The target is a galectin from the leopard gecko, Eublepharis macularius: MANTLLIKNLKKDANSIQVMGNLTRGAKGFTLSLGADASNLLICFKPDLTNGVILCKYKTGGKDGPEMSYPSSSFTPGTAAKMSFSFIGTEVDTQVTVTLPDNTQFQFNSQVNLDYIAYILVEGDFVVQSVTMA

The starting design is a minibinder of 64 residues: DVEIFDFKSEKDVRKSFEKLLEYYEEEGEEYEEEYEEKVDENGRVYRRMKARVGDVDIEINIKL

A model of the two together, with the target as the first chain:
Amino acid sequence: MANTLLIKNLKKDANSIQVMGNLTRGAKGFTLSLGADASNLLICFKPDLTNGVILCKYKTGGKDGPEMSYPSSSFTPGTAAKMSFSFIGTEVDTQVTVTLPDNTQFQFNSQVNLDYIAYILVEGDFVVQSVTMA
Amino acid sequence: DVEIFDFKSEKDVRKSFEKLLEYYEEEGEEYEEEYEEKVDENGRVYRRMKARVGDVDIEINIKL
């Protein structure tokens, strides 16, 4: 078994989501997915601690969009981490502003446009302590 | 509105599930809850916590 948090069919309208938790000792990476369901993800946020990068993609109809890579040293194994995701939609896409544990930010452009986040999945070397929606 | 789901401990998880129950009971939704600790084939202990309130599902698996 692996560490997971799964929330499905959530009906909360939120402009941002904050996730707090702890990276396990020796953590190599984790995935945080936000979307409508497992096949339709606004963002699949994947810190890769081994390579010092964060990988992000979206998913539509089970098909992955382009994977983007962002340099990062914000995640330290065995420590607490806080991250947040703010959403601004247009007619054709959604701009996701990701705030990292060191308060630096990057923007990820998702071709998925959702009225609200109904699906939250966190899995891997990160144990969730709280999820805040605003 | 700001909603907080707190998973720091068994007590906090239960409080989060009780908040969901209170919210959905006012809307006539049904509630179910499951908590267990399991030992896998390698002797490793896992905590599983599940709740369903209406059609909202929450599942947490933590390696202990």

The site centres on the target strands Thr4 to Lys8 and Val127 to Ala134, along with the loop residues Met1, Asn3 and Asn9 to Lys12. The binder meets each stretch through backbone hydrogen bonds, in the manner of an extended beta sheet. Its first strand and the following loop run along target Gln129 to Met133, while its fourth strand runs along target Asn3 to Lys8.

All structures and binding effects here are computed rather than measured. Each step makes a mutation in the template, the best design so far, and is judged against it.

## Step 1: Glu59Gln

Grafting Glu59Gln onto the template leaves its predicted grip about the same. In the binder's fourth strand, either residue forms a backbone hydrogen bond with target Leu6. Glutamine keeps the size and polarity of glutamate, so the negative charge itself seems dispensable. The template keeps Glu59.

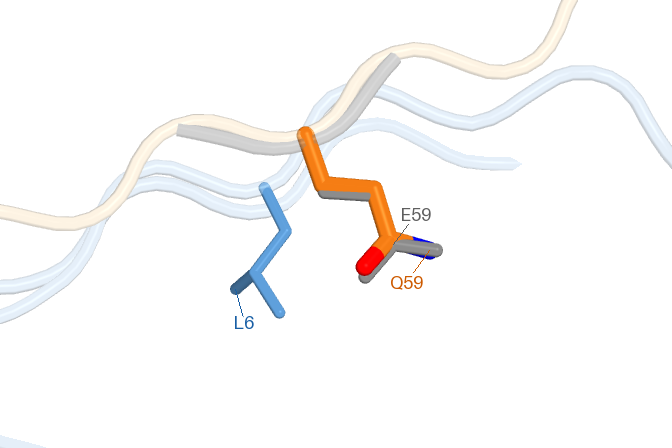
Glu59Gln beside target Leu6, with the old side chain in gray, the new one in orange and the target in blue. These views use one predicted model apiece and draw its polar contacts as dashes; the text counts only contacts that most of the models share.

## Step 2: Lys63Pro

The predicted affinity with Lys63Pro far exceeds that of the template. Near the end of the fourth strand, lysine's backbone hydrogen bond to target Asn3 gives way to proline packing against target Val127. Binder Asn61 trades a hydrogen bond to target Thr4 for one to the Asn3 backbone, and binder Asp55 settles against target Asn9. A rigid, nonpolar ring plausibly suits the valine and steadies the strand's end. This design becomes the template.

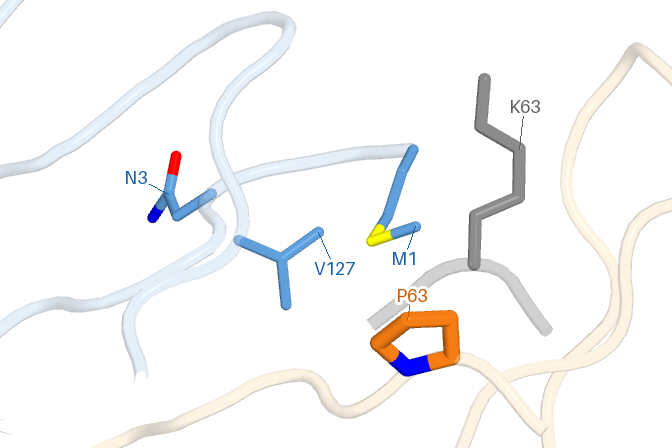
Lys63Pro with target Met1, Asn3 and Val127.

## Step 3: Ser16Tyr

With Ser16Tyr, predicted affinity falls far below the template's. Ser16 sits in the binder's first helix without any lasting target contact, and the tyrosine variant cannot be placed on the target with confidence. The bulky ring may disturb the binder's own packing, though no contact shows this. Ser16 stays.

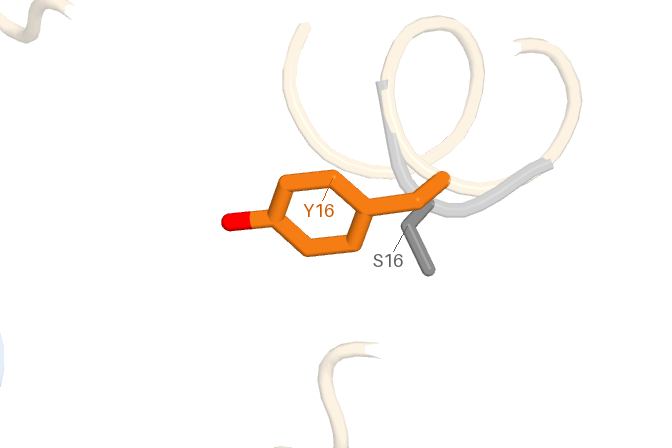
Ser16Tyr, with no target residue near enough to draw.

## Step 4: Glu3His

Incorporating Glu3His is expected to reduce affinity sharply. The first strand keeps its backbone bond to target Met133, and histidine adds packing against target Lys12. Elsewhere, however, the contacts gained in step 2 disappear, including binder Pro63 on target Val127. Losing a negative charge near the target's lysine may also contribute, although Glu3 makes no salt bridge there. The mutation is dropped.

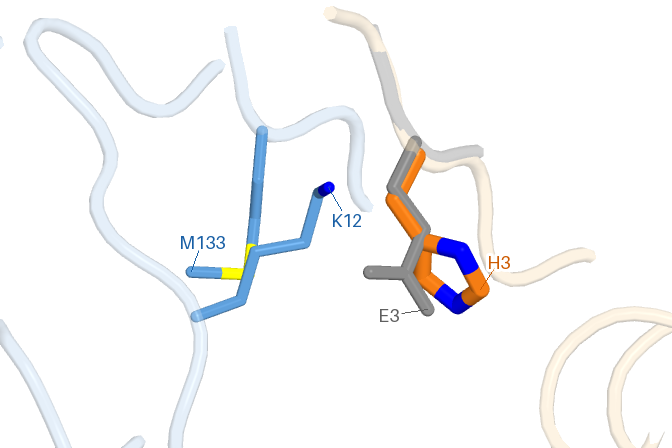
Glu3His with target Lys12 and Met133.

## Step 5: Asp55Ser

Introducing Asp55Ser loosens the template's modelled grip. In the loop before the fourth strand, binder Asp55 forms a salt bridge with target Lys11, rests against target Asn9 and hydrogen bonds to it through the backbone. The smaller, neutral serine keeps only the backbone bond, so the lost charge pair and packing are the likely cost. Asp55 is retained.

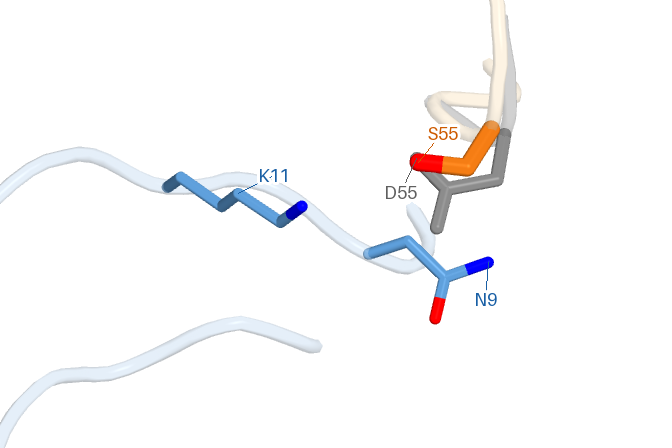
Asp55Ser with target Asn9 and Lys11.

## Step 6: Lys8Asp

The computed affinity with Lys8Asp trails the template's by a wide margin. Binder Lys8, in the loop after the first strand, lies against target Gln129, which aspartate only grazes. Binder Asp55 also loses its packing on target Asn9. The long lysine chain probably supplies surface that aspartate cannot, though the charge reversal may matter too. The template is unchanged.

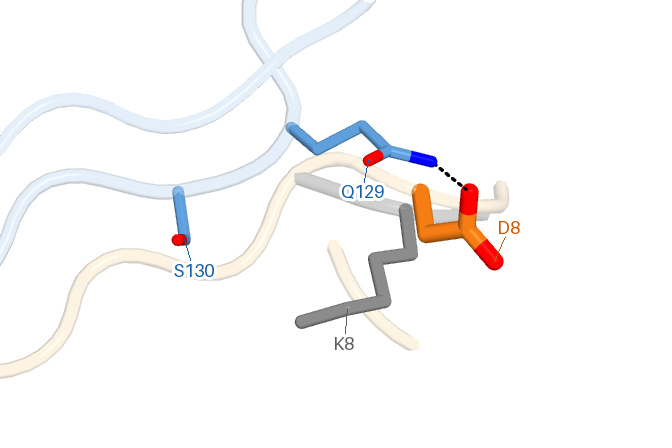
Lys8Asp with target Gln129 and Ser130.

## Step 7: Asn61Lys

For Asn61Lys, the prediction is diminished affinity. Binder Asn61, in the fourth strand, nestles against target Met1 and Asn3 and hydrogen bonds to the Asn3 backbone. Lysine gives up these contacts and leans on target Thr4, keeping the backbone pairing with that residue. A long, positive side chain appears poorly suited to the target's N-terminus. Asn61 stays.

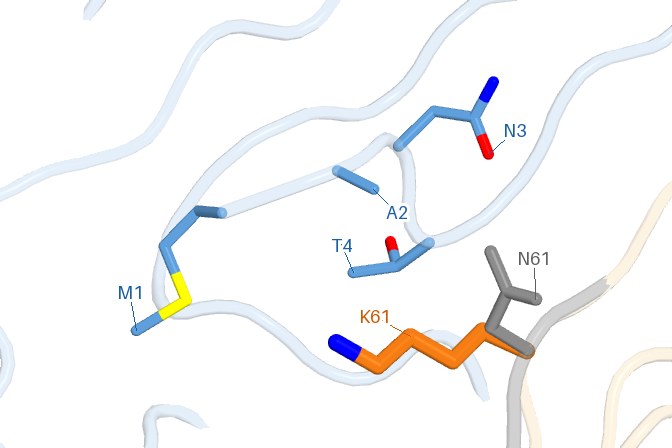
Asn61Lys with target Met1, Ala2, Asn3 and Thr4.

## Step 8: Pro63Ile

Incorporating Pro63Ile is predicted to lower affinity. Isoleucine leaves target Val127, packs along target Met1 to Asn3 and restores the backbone bond to Asn3 that lysine made. Binder Asn61 also returns to its earlier bond with target Thr4. Since both lysine and isoleucine trail proline, the ring's shape or rigidity seems to count for more than nonpolar character alone. Pro63 remains.

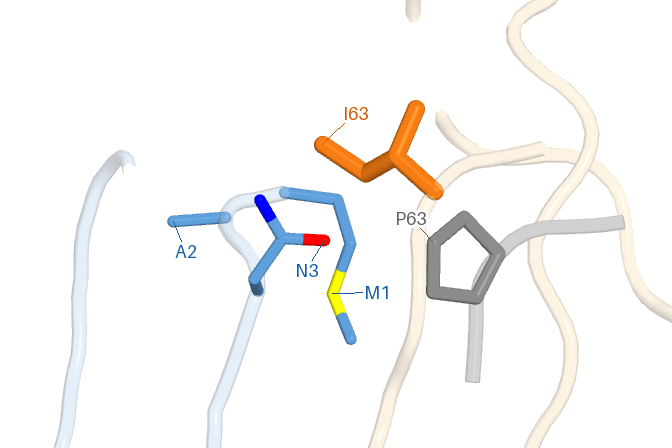
Pro63Ile with target Met1, Ala2 and Asn3, the old binder laid onto the new pose.

## Step 9: Phe7Pro

Grafting Phe7Pro onto the template greatly weakens its predicted hold. Binder Phe7, just past the first strand, packs against target Leu5 and Gln129 and pairs with the Gln129 backbone. With proline, no reliable bound arrangement emerges. Proline removes both the aromatic ring and the backbone NH, and either loss could be responsible. Phe7 is kept.

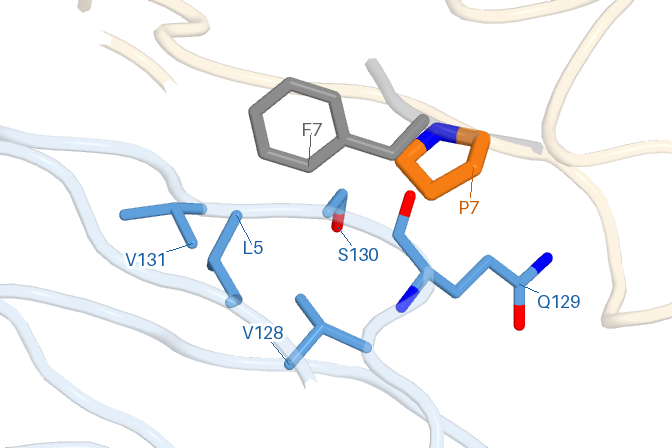
Phe7Pro with target Leu5 and Val128 to Val131.

## Step 10: Asp57Glu

The modelled affinity with Asp57Glu exceeds that of the template. At this fourth-strand position, both acids pack against target Lys8 and pair with its backbone. Elsewhere, binder Phe7 gains packing on target Val128 and binder Asn61 adds a hydrogen bond to target Asn3, while binder Phe5 loses packing on target Val131. Glutamate is longer and generally better suited to strands, which may improve the fit, but no new salt bridge appears. The mutation joins Pro63 in the template.

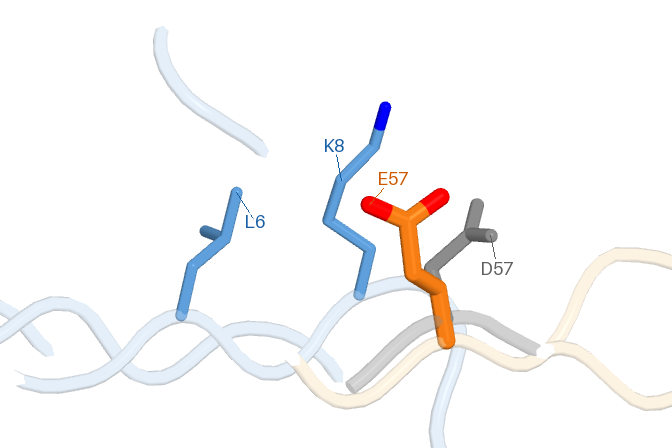
Asp57Glu with target Leu6 and Lys8.

## Step 11: Phe5Ile

With Phe5Ile, predicted affinity is greatly diminished. Binder Phe5, in the first strand, packs on target Leu10 and pairs with the backbone of target Val131. Isoleucine keeps the pairing but rests on Val131 instead of Leu10, and binder Tyr24 loses contact with Leu10 too. A smaller, branched side chain apparently cannot fill the ring's space, even though it is hydrophobic. Phe5 stays.

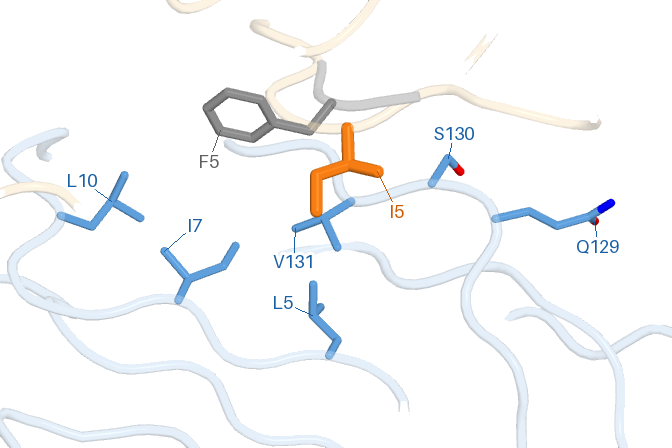
Phe5Ile with target Leu5, Ile7, Leu10 and Gln129 to Val131.

## Step 12: Asn61Asp

Incorporating Asn61Asp is expected to make little difference to affinity. Aspartate keeps the backbone pairing with target Thr4 and packs on target Asn3, but gives up the hydrogen bonds to Asn3 and the contact with target Met1. Those contacts therefore seem expendable, suggesting that lysine's length or charge was the problem in step 7. The template keeps Asn61.

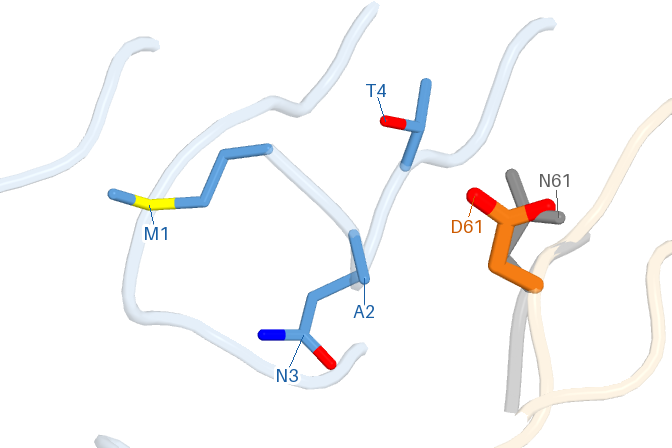
Asn61Asp with target Met1, Ala2, Asn3 and Thr4.

## Step 13: Phe5His

Placing Phe5His in the template greatly loosens its computed grip. Histidine only brushes target Gln129 and Ser130, losing both the Leu10 packing and the Val131 backbone bond. The strand's pairing slips, with binder Val2 replacing binder Glu3 opposite target Met133. A smaller, polar ring seems a poor substitute on this hydrophobic patch, and it is not carried forward.

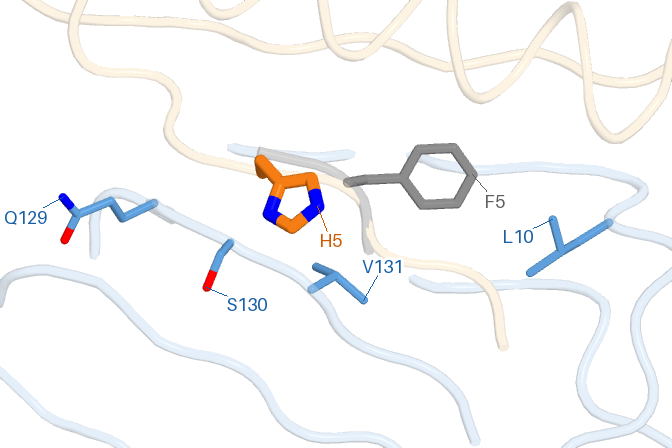
Phe5His with target Leu10 and Gln129 to Val131.

## Step 14: Phe5Ser

The predicted affinity with Phe5Ser falls well short of the template's. Serine touches target Ser130, and the first strand shifts by one residue: binder Ile4 now pairs with target Val131, and binder Val2 with target Met133. This suggests that the phenylalanine ring helps hold the strand in register. The template is unchanged.

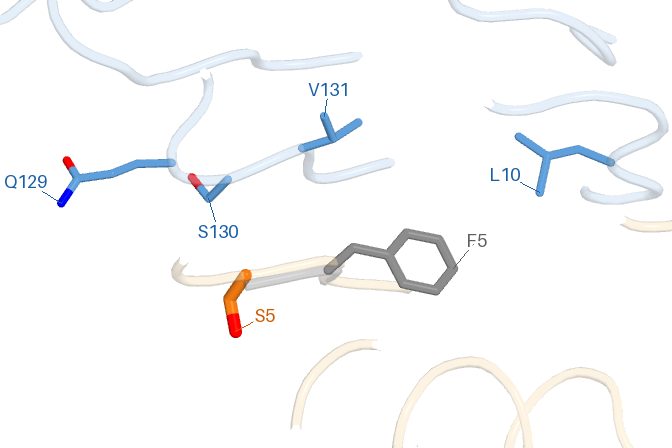
Phe5Ser with target Leu10 and Gln129 to Val131.

## Step 15: Ile4Glu

For Ile4Glu, the prediction is improved affinity. Binder Ile4 packs on target Thr132, whereas glutamate makes only glancing contact with Val131 and Thr132. In the first helix, binder Tyr24 gains a hydrogen bond to the backbone of target Lys12. Neighbouring strand residues point in opposite directions, so position 4 should face away from binder Phe5 and may suit a polar group, but the local contacts do not explain the gain. Glu4 enters the template.

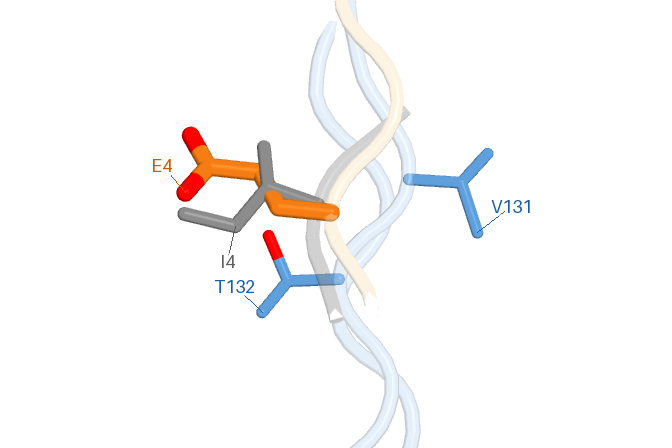
Ile4Glu with target Val131 and Thr132.

## Step 16: Lys15Ala

Incorporating Lys15Ala is predicted to leave affinity essentially unaltered. Neither side chain makes a persistent target contact from this spot in the first helix, and alanine is generally comfortable in helices. The template keeps Lys15.

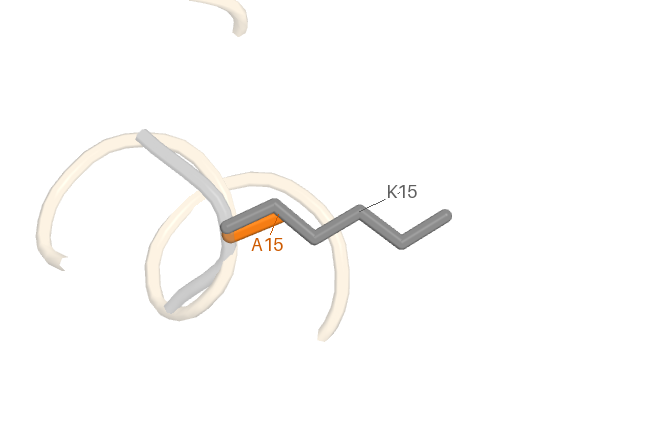
Lys15Ala, with no target residue near enough to draw.

## Step 17: Phe5Lys

Grafting Phe5Lys onto the template severely weakens its modelled grip. The backbone bond to target Val131 goes, and lysine finds no stable partner on the target. The binder shifts: its Asp1 and Glu3 lose contacts with target Lys12, and its Phe17 comes to rest on target Leu5 and Val128. Burying a charge in the ring's place is probably too costly. Phe5 remains.

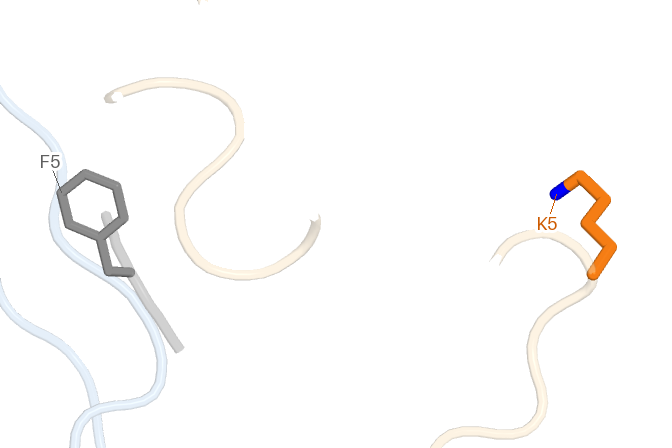
Phe5Lys, with the old binder laid onto the new pose and no target residue near enough to draw.

## Step 18: Val56Tyr

The computed affinity with Val56Tyr lies far below the template's. At the start of the fourth strand, binder Val56 fits against target Asn9, Leu10 and Lys11, while tyrosine touches only Asn9. Binder Tyr24 also loses its packing on Leu10 and its bonds to the backbone of target Lys11 and Lys12. The larger ring likely crowds this corner, and a new salt bridge from binder Glu57 to target Lys8 does not compensate. Val56 stays.

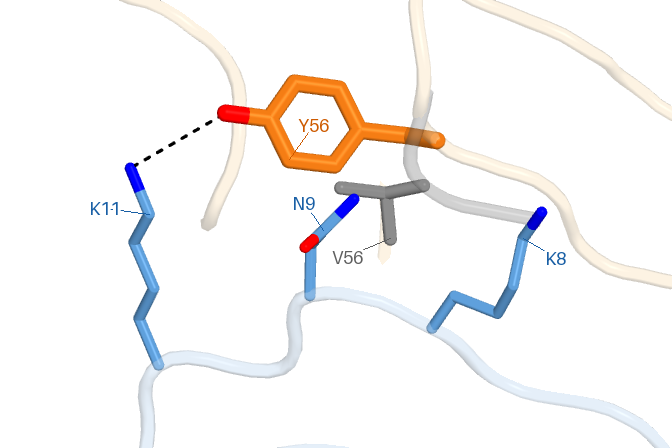
Val56Tyr with target Lys8, Asn9 and Lys11, the old binder laid onto the new pose.

## Step 19: Glu59Leu

With Glu59Leu, predicted affinity drops steeply. The backbone bond to target Leu6 survives, but binder Asn61 exchanges its hydrogen bonds to target Asn3 for one to the Met1 backbone, and binder Tyr24 loses its bond to target Lys12. Since glutamine was tolerated, this position seems to prefer a polar side chain, though the contacts do not show why. Glu59 is retained.

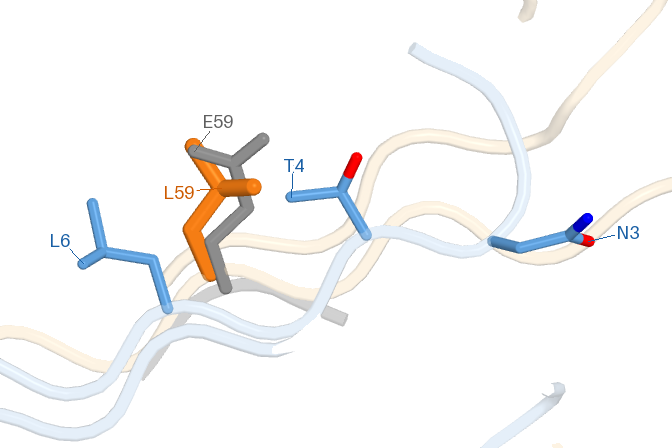
Glu59Leu with target Asn3, Thr4 and Leu6.

## What the target wants

The best design carries Ile4Glu + Asp57Glu + Lys63Pro and is predicted, with a confidently modelled interface, to bind far better than the start: DVEEFDFKSEKDVRKSFEKLLEYYEEEGEEYEEEYEEKVDENGRVYRRMKARVGDVEIEINIPL

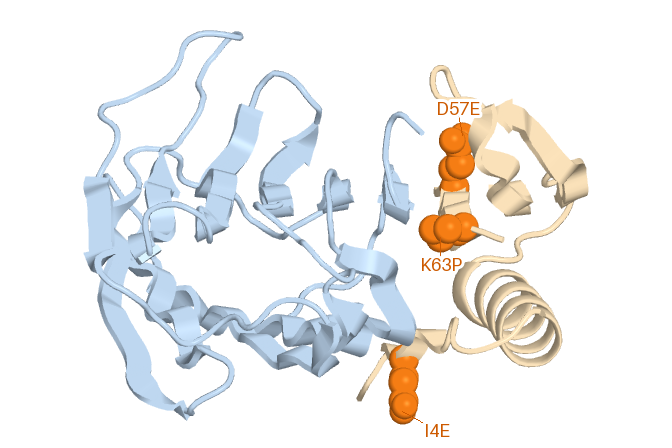
The final complex, with the target in pale blue, the binder in pale orange and the mutated side chains as orange spheres.

The predictions favor a binder that pairs with both target strands. Binder positions 3, 5 and 7 bond to the backbone of target Met133, Val131 and Gln129, and positions 57, 59 and 61 to that of target Lys8, Leu6 and Thr4. Phenylalanine is preferred at 5 over every replacement tried, and Phe7 covers target Leu5 and Val128. Binder Ile58 and Ile60, never varied, add nonpolar contact with target Ile7 and Leu5.

Around the target's loop from Asn9 to Lys12, the predictions favor acidic residues at binder positions 3 and 55 and a compact valine at 56, with binder Tyr24 free to reach the loop's backbone. Elsewhere on the binder they favor glutamate at 4 and 57, lysine at 8, glutamate or glutamine at 59, a short polar residue at 61, and proline at 63 against target Val127.

They argue against proline at 7, tyrosine at 16 or 56, leucine at 59, lysine at 61, and small, polar or charged residues at 5. Keeping the backbone bonds is not enough on its own: several variants retain them and still lose predicted affinity.